# Reading a nanobody interface on a fucolectin domain

The target is a fucolectin tachylectin-4 pentraxin-1 domain-containing protein from Elopomorpha, possibly a single domain of it. The binder, a nanobody, is modelled against strands and loops near the two ends of this chain.

Target sequence: MPNPWWRVDLLQPYSIVSVTITNMGDCCGERIKGAQIRIGNSLGNNGITNPLCSEIHSLGQGATQTFHCPQKMLGRYVTVYIPRTEYLHLCEVEVNALVPDH

Starting nanobody: QVQLVESGGGLVQAGGSLRLSCAVSGRTDGIASMGWFRQAPGKEREFVATIIIFTNVKLYADSVKGRFTISRDTAKNMVFLQMNSLKIEDTALYYCAVNEEIFNGDLYYEEGYDYWGQGTQVTVSS

This is the structural model for those sequences.
Amino acid sequence: MPNPWWRVDLLQPYSIVSVTITNMGDCCGERIKGAQIRIGNSLGNNGITNPLCSEIHSLGQGATQTFHCPQKMLGRYVTVYIPRTEYLHLCEVEVNALVPDH
Amino acid sequence: QVQLVESGGGLVQAGGSLRLSCAVSGRTDGIASMGWFRQAPGKEREFVATIIIFTNVKLYADSVKGRFTISRDTAKNMVFLQMNSLKIEDTALYYCAVNEEIFNGDLYYEEGYDYWGQGTQVTVSS
Repeated sequence: MPNPWWRVDLLQPYSIVSVTITNMGDCCGERIKGAQIRIGNSLGNNGITNPLCSEIHSLGQGATQTFHCPQKMLGRYVTVYIPRTEYLHLCEVEVNALVPDH
Repeated sequence: QVQLVESGGGLVQAGGSLRLSCAVSGRTDGIASMGWFRQAPGKEREFVATIIIFTNVKLYADSVKGRFTISRDTAKNMVFLQMNSLKIEDTALYYCAVNEEIFNGDLYYEEGYDYWGQGTQVTVSS
């Protein structure tokens, strides 16, 4: 599949600090290499133009890792996107946010 | 009806770690969020962390950022609070709380939660 993506609508903006991803455990853990985690409020281009939180350089088959954003990012949409022809298979995506200051 | 039982409290030295557990039983099909609050002596109960099940958002108080992690075991209807790098000011009675379906408000306030446990004591010593 060319440039596959996965996205969740959090139903409101959150102050997101990191995203925890569990890779598929069945096979093919290398497929997630180079995936981008993007956070923002736009659905334009399937959310792939939202600001970058982090890039997944490696994540083993069935492994779980937390990917920290460079700063708190306000966003309603979290997108995982592979900018190449590949399959995107995730077991779980968790979004870590902080309560608003006010 | 939903019943909550906390466990895992105790005495720990500053810098140490502790894992709290909350077993949730009864009618669990309608639970929308699961969280932790704490109350230090002489203070009001304050928000610590919650999981919003539908969106899989974990929401934290700024005071525990990077030190505490909330998690759940869906198969066993349990929620956990992993507490690392504990400080003396983390000393409190820790409560598990759940919110049933259809709450239109912020889940960092006590009013967002329908059922509460009795609490488990965490004491951090120097």

Structures and outcomes alike come from computation and interface scoring, with no experiment behind them. Residues are numbered sequentially along each chain, not by an antibody scheme. Each round mutates the template, the best nanobody so far.

## 1. Position 56

What happens when Asn56 in CDR2 loses its side chain? With Asn56Gly, the modelled interface deteriorates. The asparagine hydrogen-bonds to target Glu92 and the backbone of target Val93, lies against Glu94, and pairs backbones with Val95. Glycine only grazes target Glu94 and Val95, so the lost bonds are a likely cause.

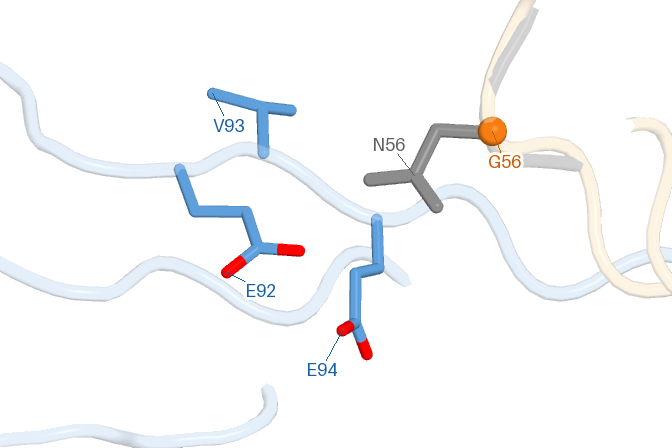
Asn56Gly beside target Glu92, Val93 and Glu94, with the old side chain gray, the new one orange and target residues blue. These views use one predicted model apiece and draw its polar contacts as dashes; the description keeps to bonds found in a majority of the models.

## 2. Positions 32 and 112

How do Ala32Gly in CDR1 and Gly112Asn in CDR3 affect the model? Together they are superior by the score, and both enter the template. Neither position holds a steady contact with the target before or after, so the contacts cannot explain the gain.

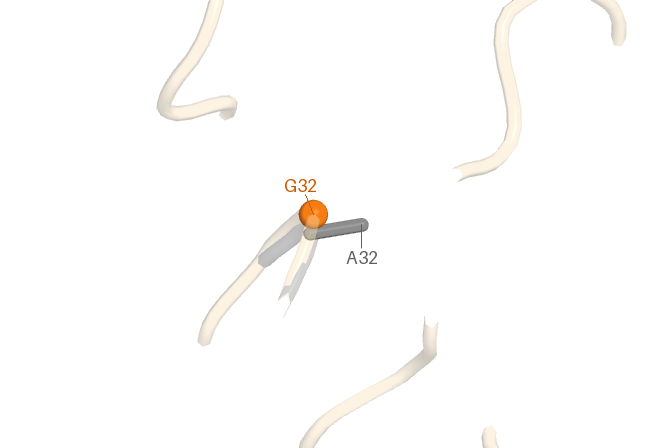
Ala32Gly, with no target residue near enough to draw.

## 3. Positions 59 and 108

What does isoleucine do at both positions? Leu59Ile with Tyr108Ile makes the modelled interaction far weaker, leaving no reliable placement of the nanobody. Leu59 in CDR2 sits against target Tyr14, Ala97, Leu98 and Val99, while Tyr108 in CDR3 covers target Val99 and Pro100. Isoleucine branches closer to the backbone and may fit poorly, but either mutation could be responsible.

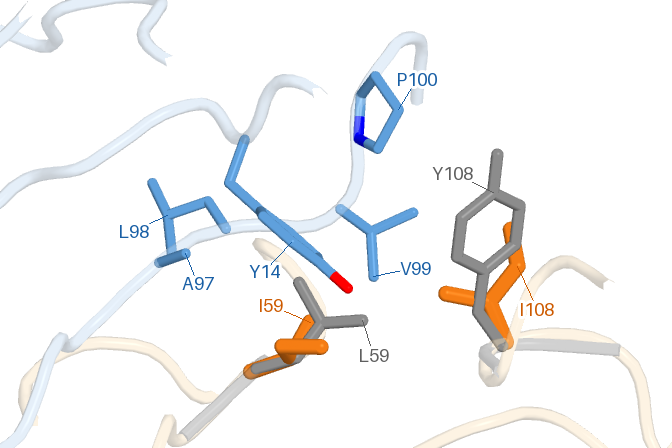
Leu59Ile and Tyr108Ile laid onto the template's pose, near target Tyr14 and Ala97 to Pro100.

## 4. Positions 55 and 57

How does CDR2 respond to Thr55Ile and Val57Leu? The modelled interface improves, and both are carried forward. Where threonine touches target Leu10 and Leu11, isoleucine meets Val8 and Leu10. Leu57 keeps valine's contacts with target Tyr14 and Val95 but releases Leu10, and the binder's Ile52 eases away from Tyr14. More hydrocarbon plausibly suits this nonpolar surface, though the credit cannot be divided.

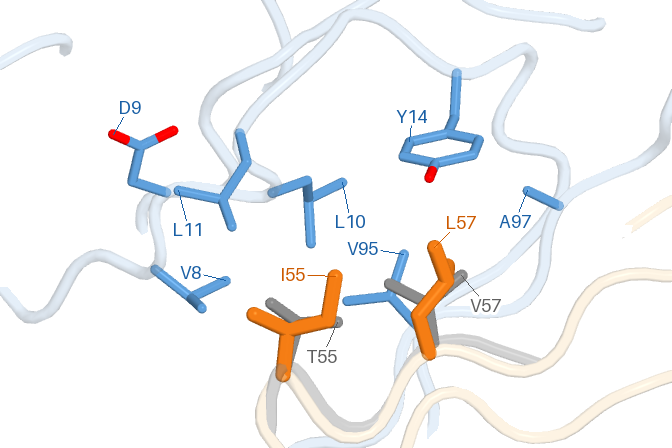
Thr55Ile and Val57Leu among target Val8, Leu10, Leu11, Tyr14 and Val95.

## 5. Position 59

What follows if this leucine becomes a charged residue? Leu59Arg is far inferior by the score, and the model settles on no dependable pose. Leucine's neighbours on the target, Tyr14, Ala97, Leu98 and Val99, are largely nonpolar and probably accommodate a long, charged side chain badly.

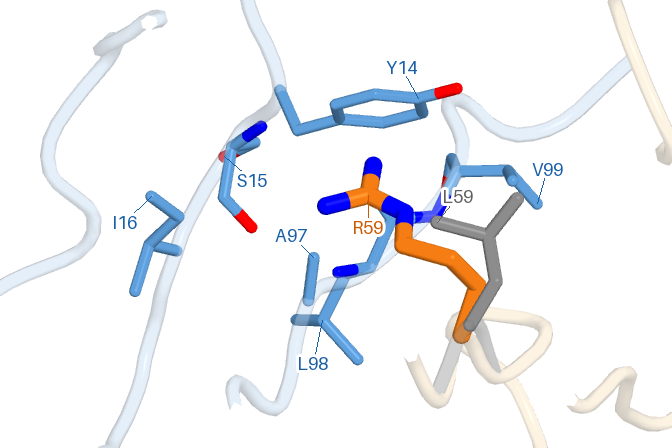
Leu59Arg laid onto the template's pose, near target Tyr14, Ala97, Leu98 and Val99.

## 6. Positions 55 and 56

What comes of pairing Ile55Arg with Asn56Gly? The modelled interaction gets weaker. Arg55 trades target Val8 for Leu11, stays on Leu10, and hydrogen-bonds to Tyr14. Gly56 retains only the backbone bond to target Val95. Since Asn56Gly is unfavorable alone, arginine's own effect remains unclear.

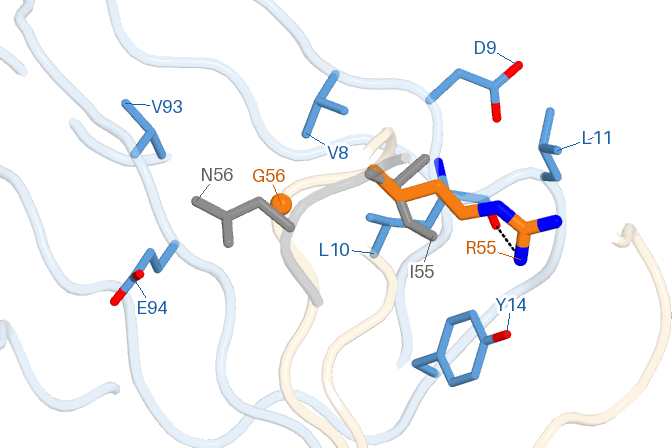
Ile55Arg and Asn56Gly with target Val8, Leu10, Leu11, Tyr14, Val93 and Glu94.

## 7. Positions 53 and 56

How does Ile53Leu fare alongside Asn56Gly? The pair is inferior by the score. Position 53 in CDR2 makes no lasting target contact with either side chain. Gly56 gives up asparagine's contacts with target Glu92, Val93 and Glu94, the likelier explanation.

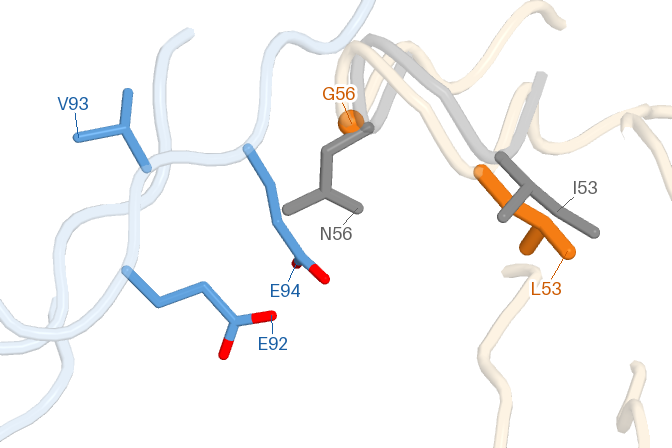
Asn56Gly and Ile53Leu, with target Glu92, Val93 and Glu94.

## 8. Positions 56 and 108

What if one side chain grows while another disappears? Asn56His with Tyr108Gly leaves the modelled interface essentially level, and the template stays. His56 keeps just the backbone bond to target Val95, and Gly108 merely brushes target Val99 and His102 in place of tyrosine's packing. The binder's Ile55 shifts from target Val8 to Leu11, and its Leu59 leaves target Val99. Meanwhile, binder Asp106 hydrogen-bonds to target His102 and binder Tyr109 leans on it, perhaps offsetting the losses.

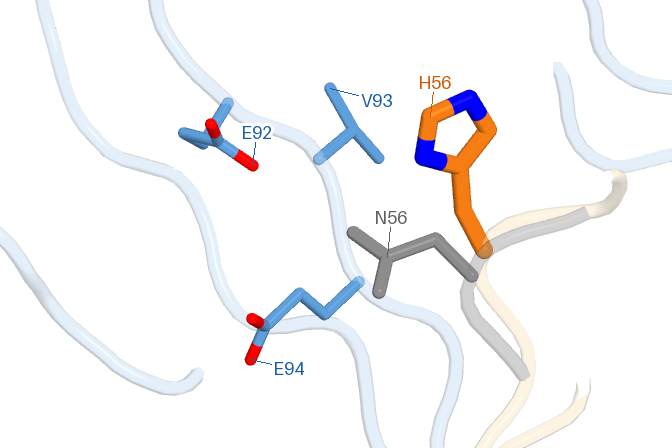
Asn56His beside target Glu92, Val93 and Glu94.

## 9. Positions 59 and 109

Where do Leu59His and Tyr109Gln take the design? The modelled interface deteriorates sharply, with no trustworthy pose. Tyr109 in CDR3 has no steady target contact in the template, whereas Leu59 fills the patch around target Tyr14 and Val99. The polar histidine ring is therefore the stronger suspect, although it is not tested alone.

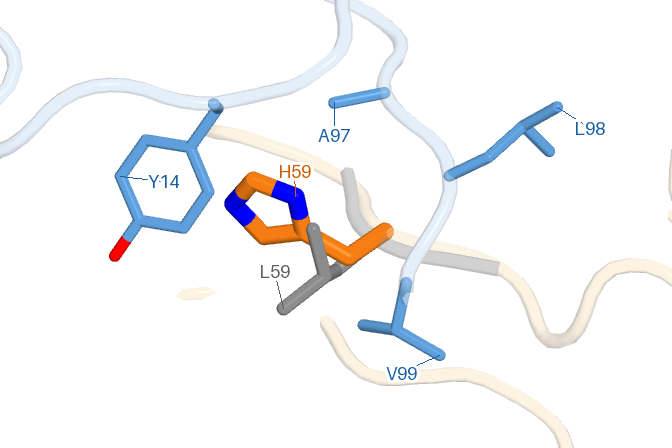
Leu59His laid onto the template's pose, near target Tyr14, Ala97, Leu98 and Val99.

## 10. Positions 52 and 108

What do prolines do in CDR2 and CDR3? With Ile52Pro and Tyr108Pro, the modelled interaction gets weaker. Position 52 loses its faint touch on target Tyr14, and Pro108 holds target Val99 but not Pro100. The binder's Asn56 lets go of target Glu92 and Glu94, and its Ile55 moves from target Val8 to Leu11, while binder Asp62 gains a salt bridge to target Lys72. Proline's constrained backbone may be shifting the loops.

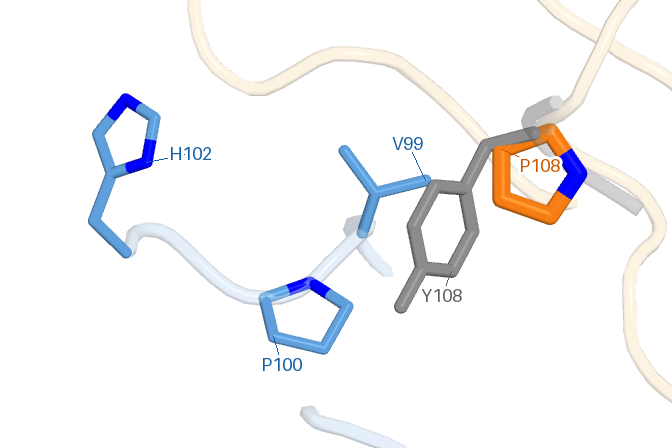
Tyr108Pro beside target Val99, Pro100 and His102.

## 11. Positions 56 and 108

What is the result of combining Asn56Gly with Tyr108Arg? This variant is far inferior by the score. Gly56 again keeps only its backbone bond to target Val95. Arg108 rests on target Val99 and His102 and hydrogen-bonds to the Pro100 backbone instead of packing against that residue. Binder Leu57 gains target Leu10 and binder Asp62 pairs backbones with target Val99, but binder Leu59 loses target Ala97. These exchanges do not readily explain so large a drop.

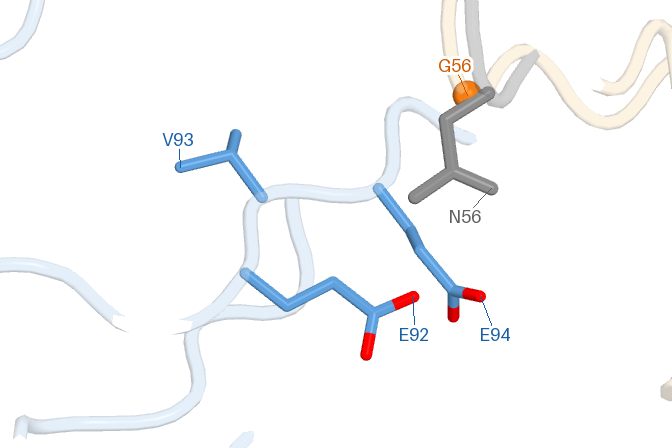
Asn56Gly next to target Glu92, Val93 and Glu94.

## 12. Position 59

How does a large aromatic side chain behave here? Leu59Trp makes the modelled interaction much weaker, and no convincing pose emerges. Tryptophan is largely nonpolar, so leucine's fit among target Tyr14, Ala97, Leu98 and Val99 probably depends on size and shape as well as hydrophobicity.

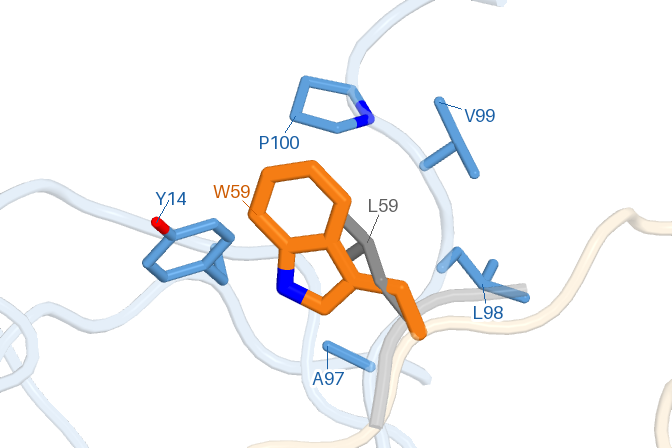
Leu59Trp near target Tyr14 and Ala97 to Pro100.

## 13. Positions 57 and 108

What do Leu57Pro and Tyr108His bring? The modelled interface deteriorates greatly, and the nanobody's placement becomes uncertain. In the template, Leu57 contacts target Tyr14 and Val95, and Tyr108 contacts target Val99 and Pro100. Proline could distort the CDR2 stretch that pairs with the target's backbone, though histidine may also contribute.

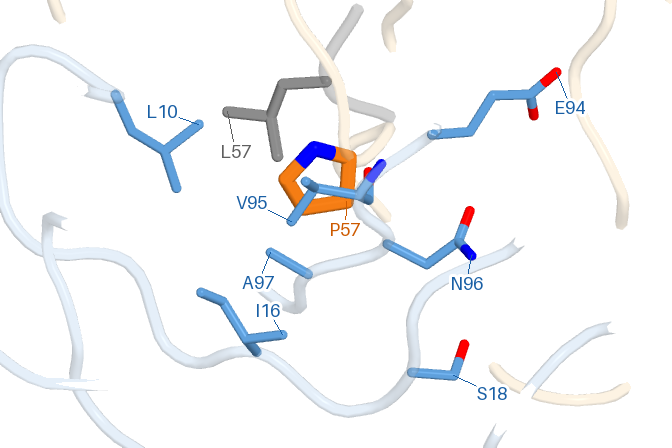
Leu57Pro laid onto the template's pose, near target Leu10 and Glu94 to Ala97.

## 14. Position 58

What happens when histidine replaces this CDR2 lysine? Lys58His improves the modelled interface and joins the template. The salt bridge to target Glu94 disappears, while packing against Glu94 and backbone bonds to target Val95 and Ala97 remain. The bridge seems dispensable, but the contacts do not show why histidine does better.

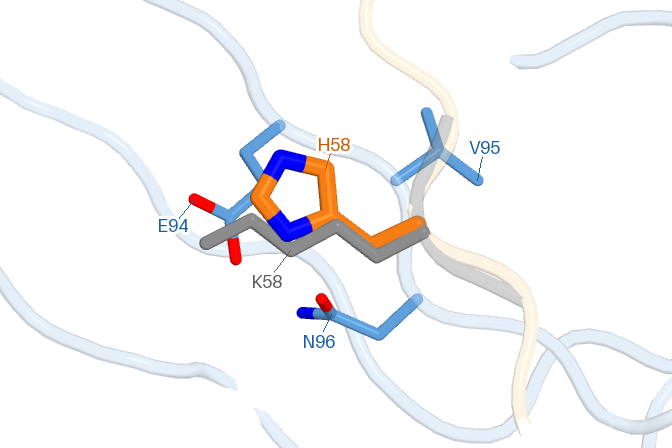
Lys58His beside target Glu94, Val95 and Asn96.

## 15. Position 55

How does an amide compare with isoleucine? Ile55Asn is inferior by the score. Isoleucine nestles against target Val8 and Leu10, whereas asparagine only skims Val8, Asp9 and Leu10. Binder Phe54 and Leu57 pick up target Leu11 and Leu10 respectively, and binder Leu59 loses target Leu98. This single mutation suggests that position 55 benefits from nonpolar packing.

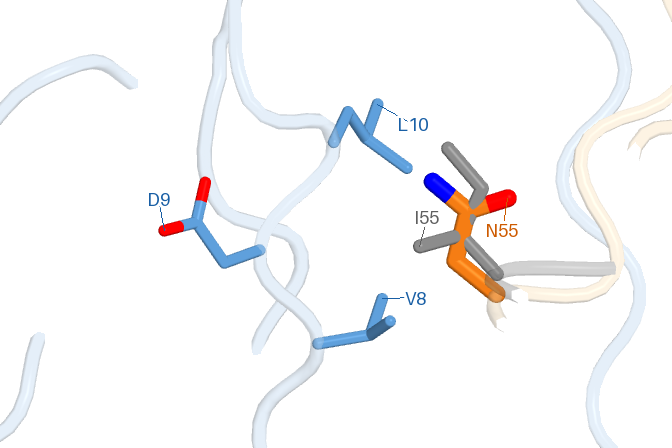
Ile55Asn beside target Val8, Asp9 and Leu10.

## 16. Positions 56 and 58

What does Asn56Gly do together with the reversal His58Lys? The modelled interaction gets weaker. Lys58 restores the salt bridge to target Glu94, and binder Leu57 reaches target Leu10. Gly56, however, loses the bond to target Val93 and the packing on Glu94. Earlier single mutations favor both asparagine and histidine, so both changes probably contribute.

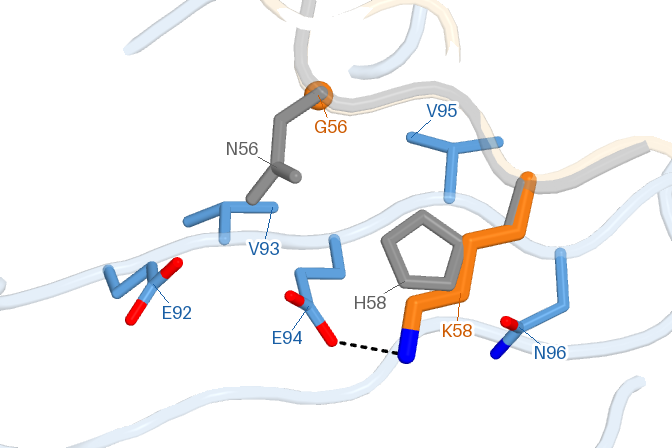
His58Lys and Asn56Gly along target Glu92 to Asn96.

## What the target asks of a binder

The best design comes from round 14 and carries Ala32Gly, Thr55Ile, Val57Leu, Lys58His and Gly112Asn. It is far superior to the start by the score, and its interface is predicted with confidence.

Final nanobody: QVQLVESGGGLVQAGGSLRLSCAVSGRTDGIGSMGWFRQAPGKEREFVATIIIFINLHLYADSVKGRFTISRDTAKNMVFLQMNSLKIEDTALYYCAVNEEIFNGDLYYEENYDYWGQGTQVTVSS

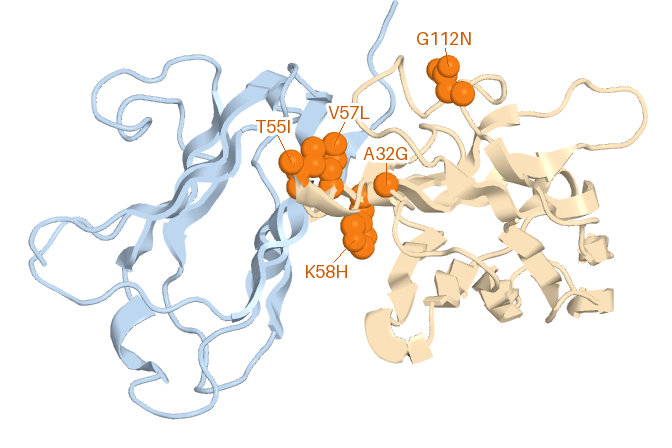
The final complex, with the target pale blue, the binder pale orange and side chains that differ from the start as orange spheres.

The predictions favor a binder that lies along the target's last strand, with Asn56, His58 and Tyr60 making backbone hydrogen bonds to target Val95, Ala97 and Val99. Nonpolar side chains flank this pairing: Ile55 on target Val8 and Leu10, Leu57 on target Tyr14 and Val95, and Leu59 on target Tyr14 and Ala97 to Val99. Framework Phe47 and Lys65 add packing on target Val99 and Leu98 respectively.

Leucine is the favored choice at 59, since every variant replacing it loses a reliable pose. Near target Glu94, the models prefer asparagine to glycine at 56 and histidine to lysine at 58. Tyr108 covers target Val99 and Pro100, though one paired variant manages without it. The predictions argue against charge or extra bulk at 59, glycine at 56, asparagine at 55 and, less certainly, prolines in the contacting loops.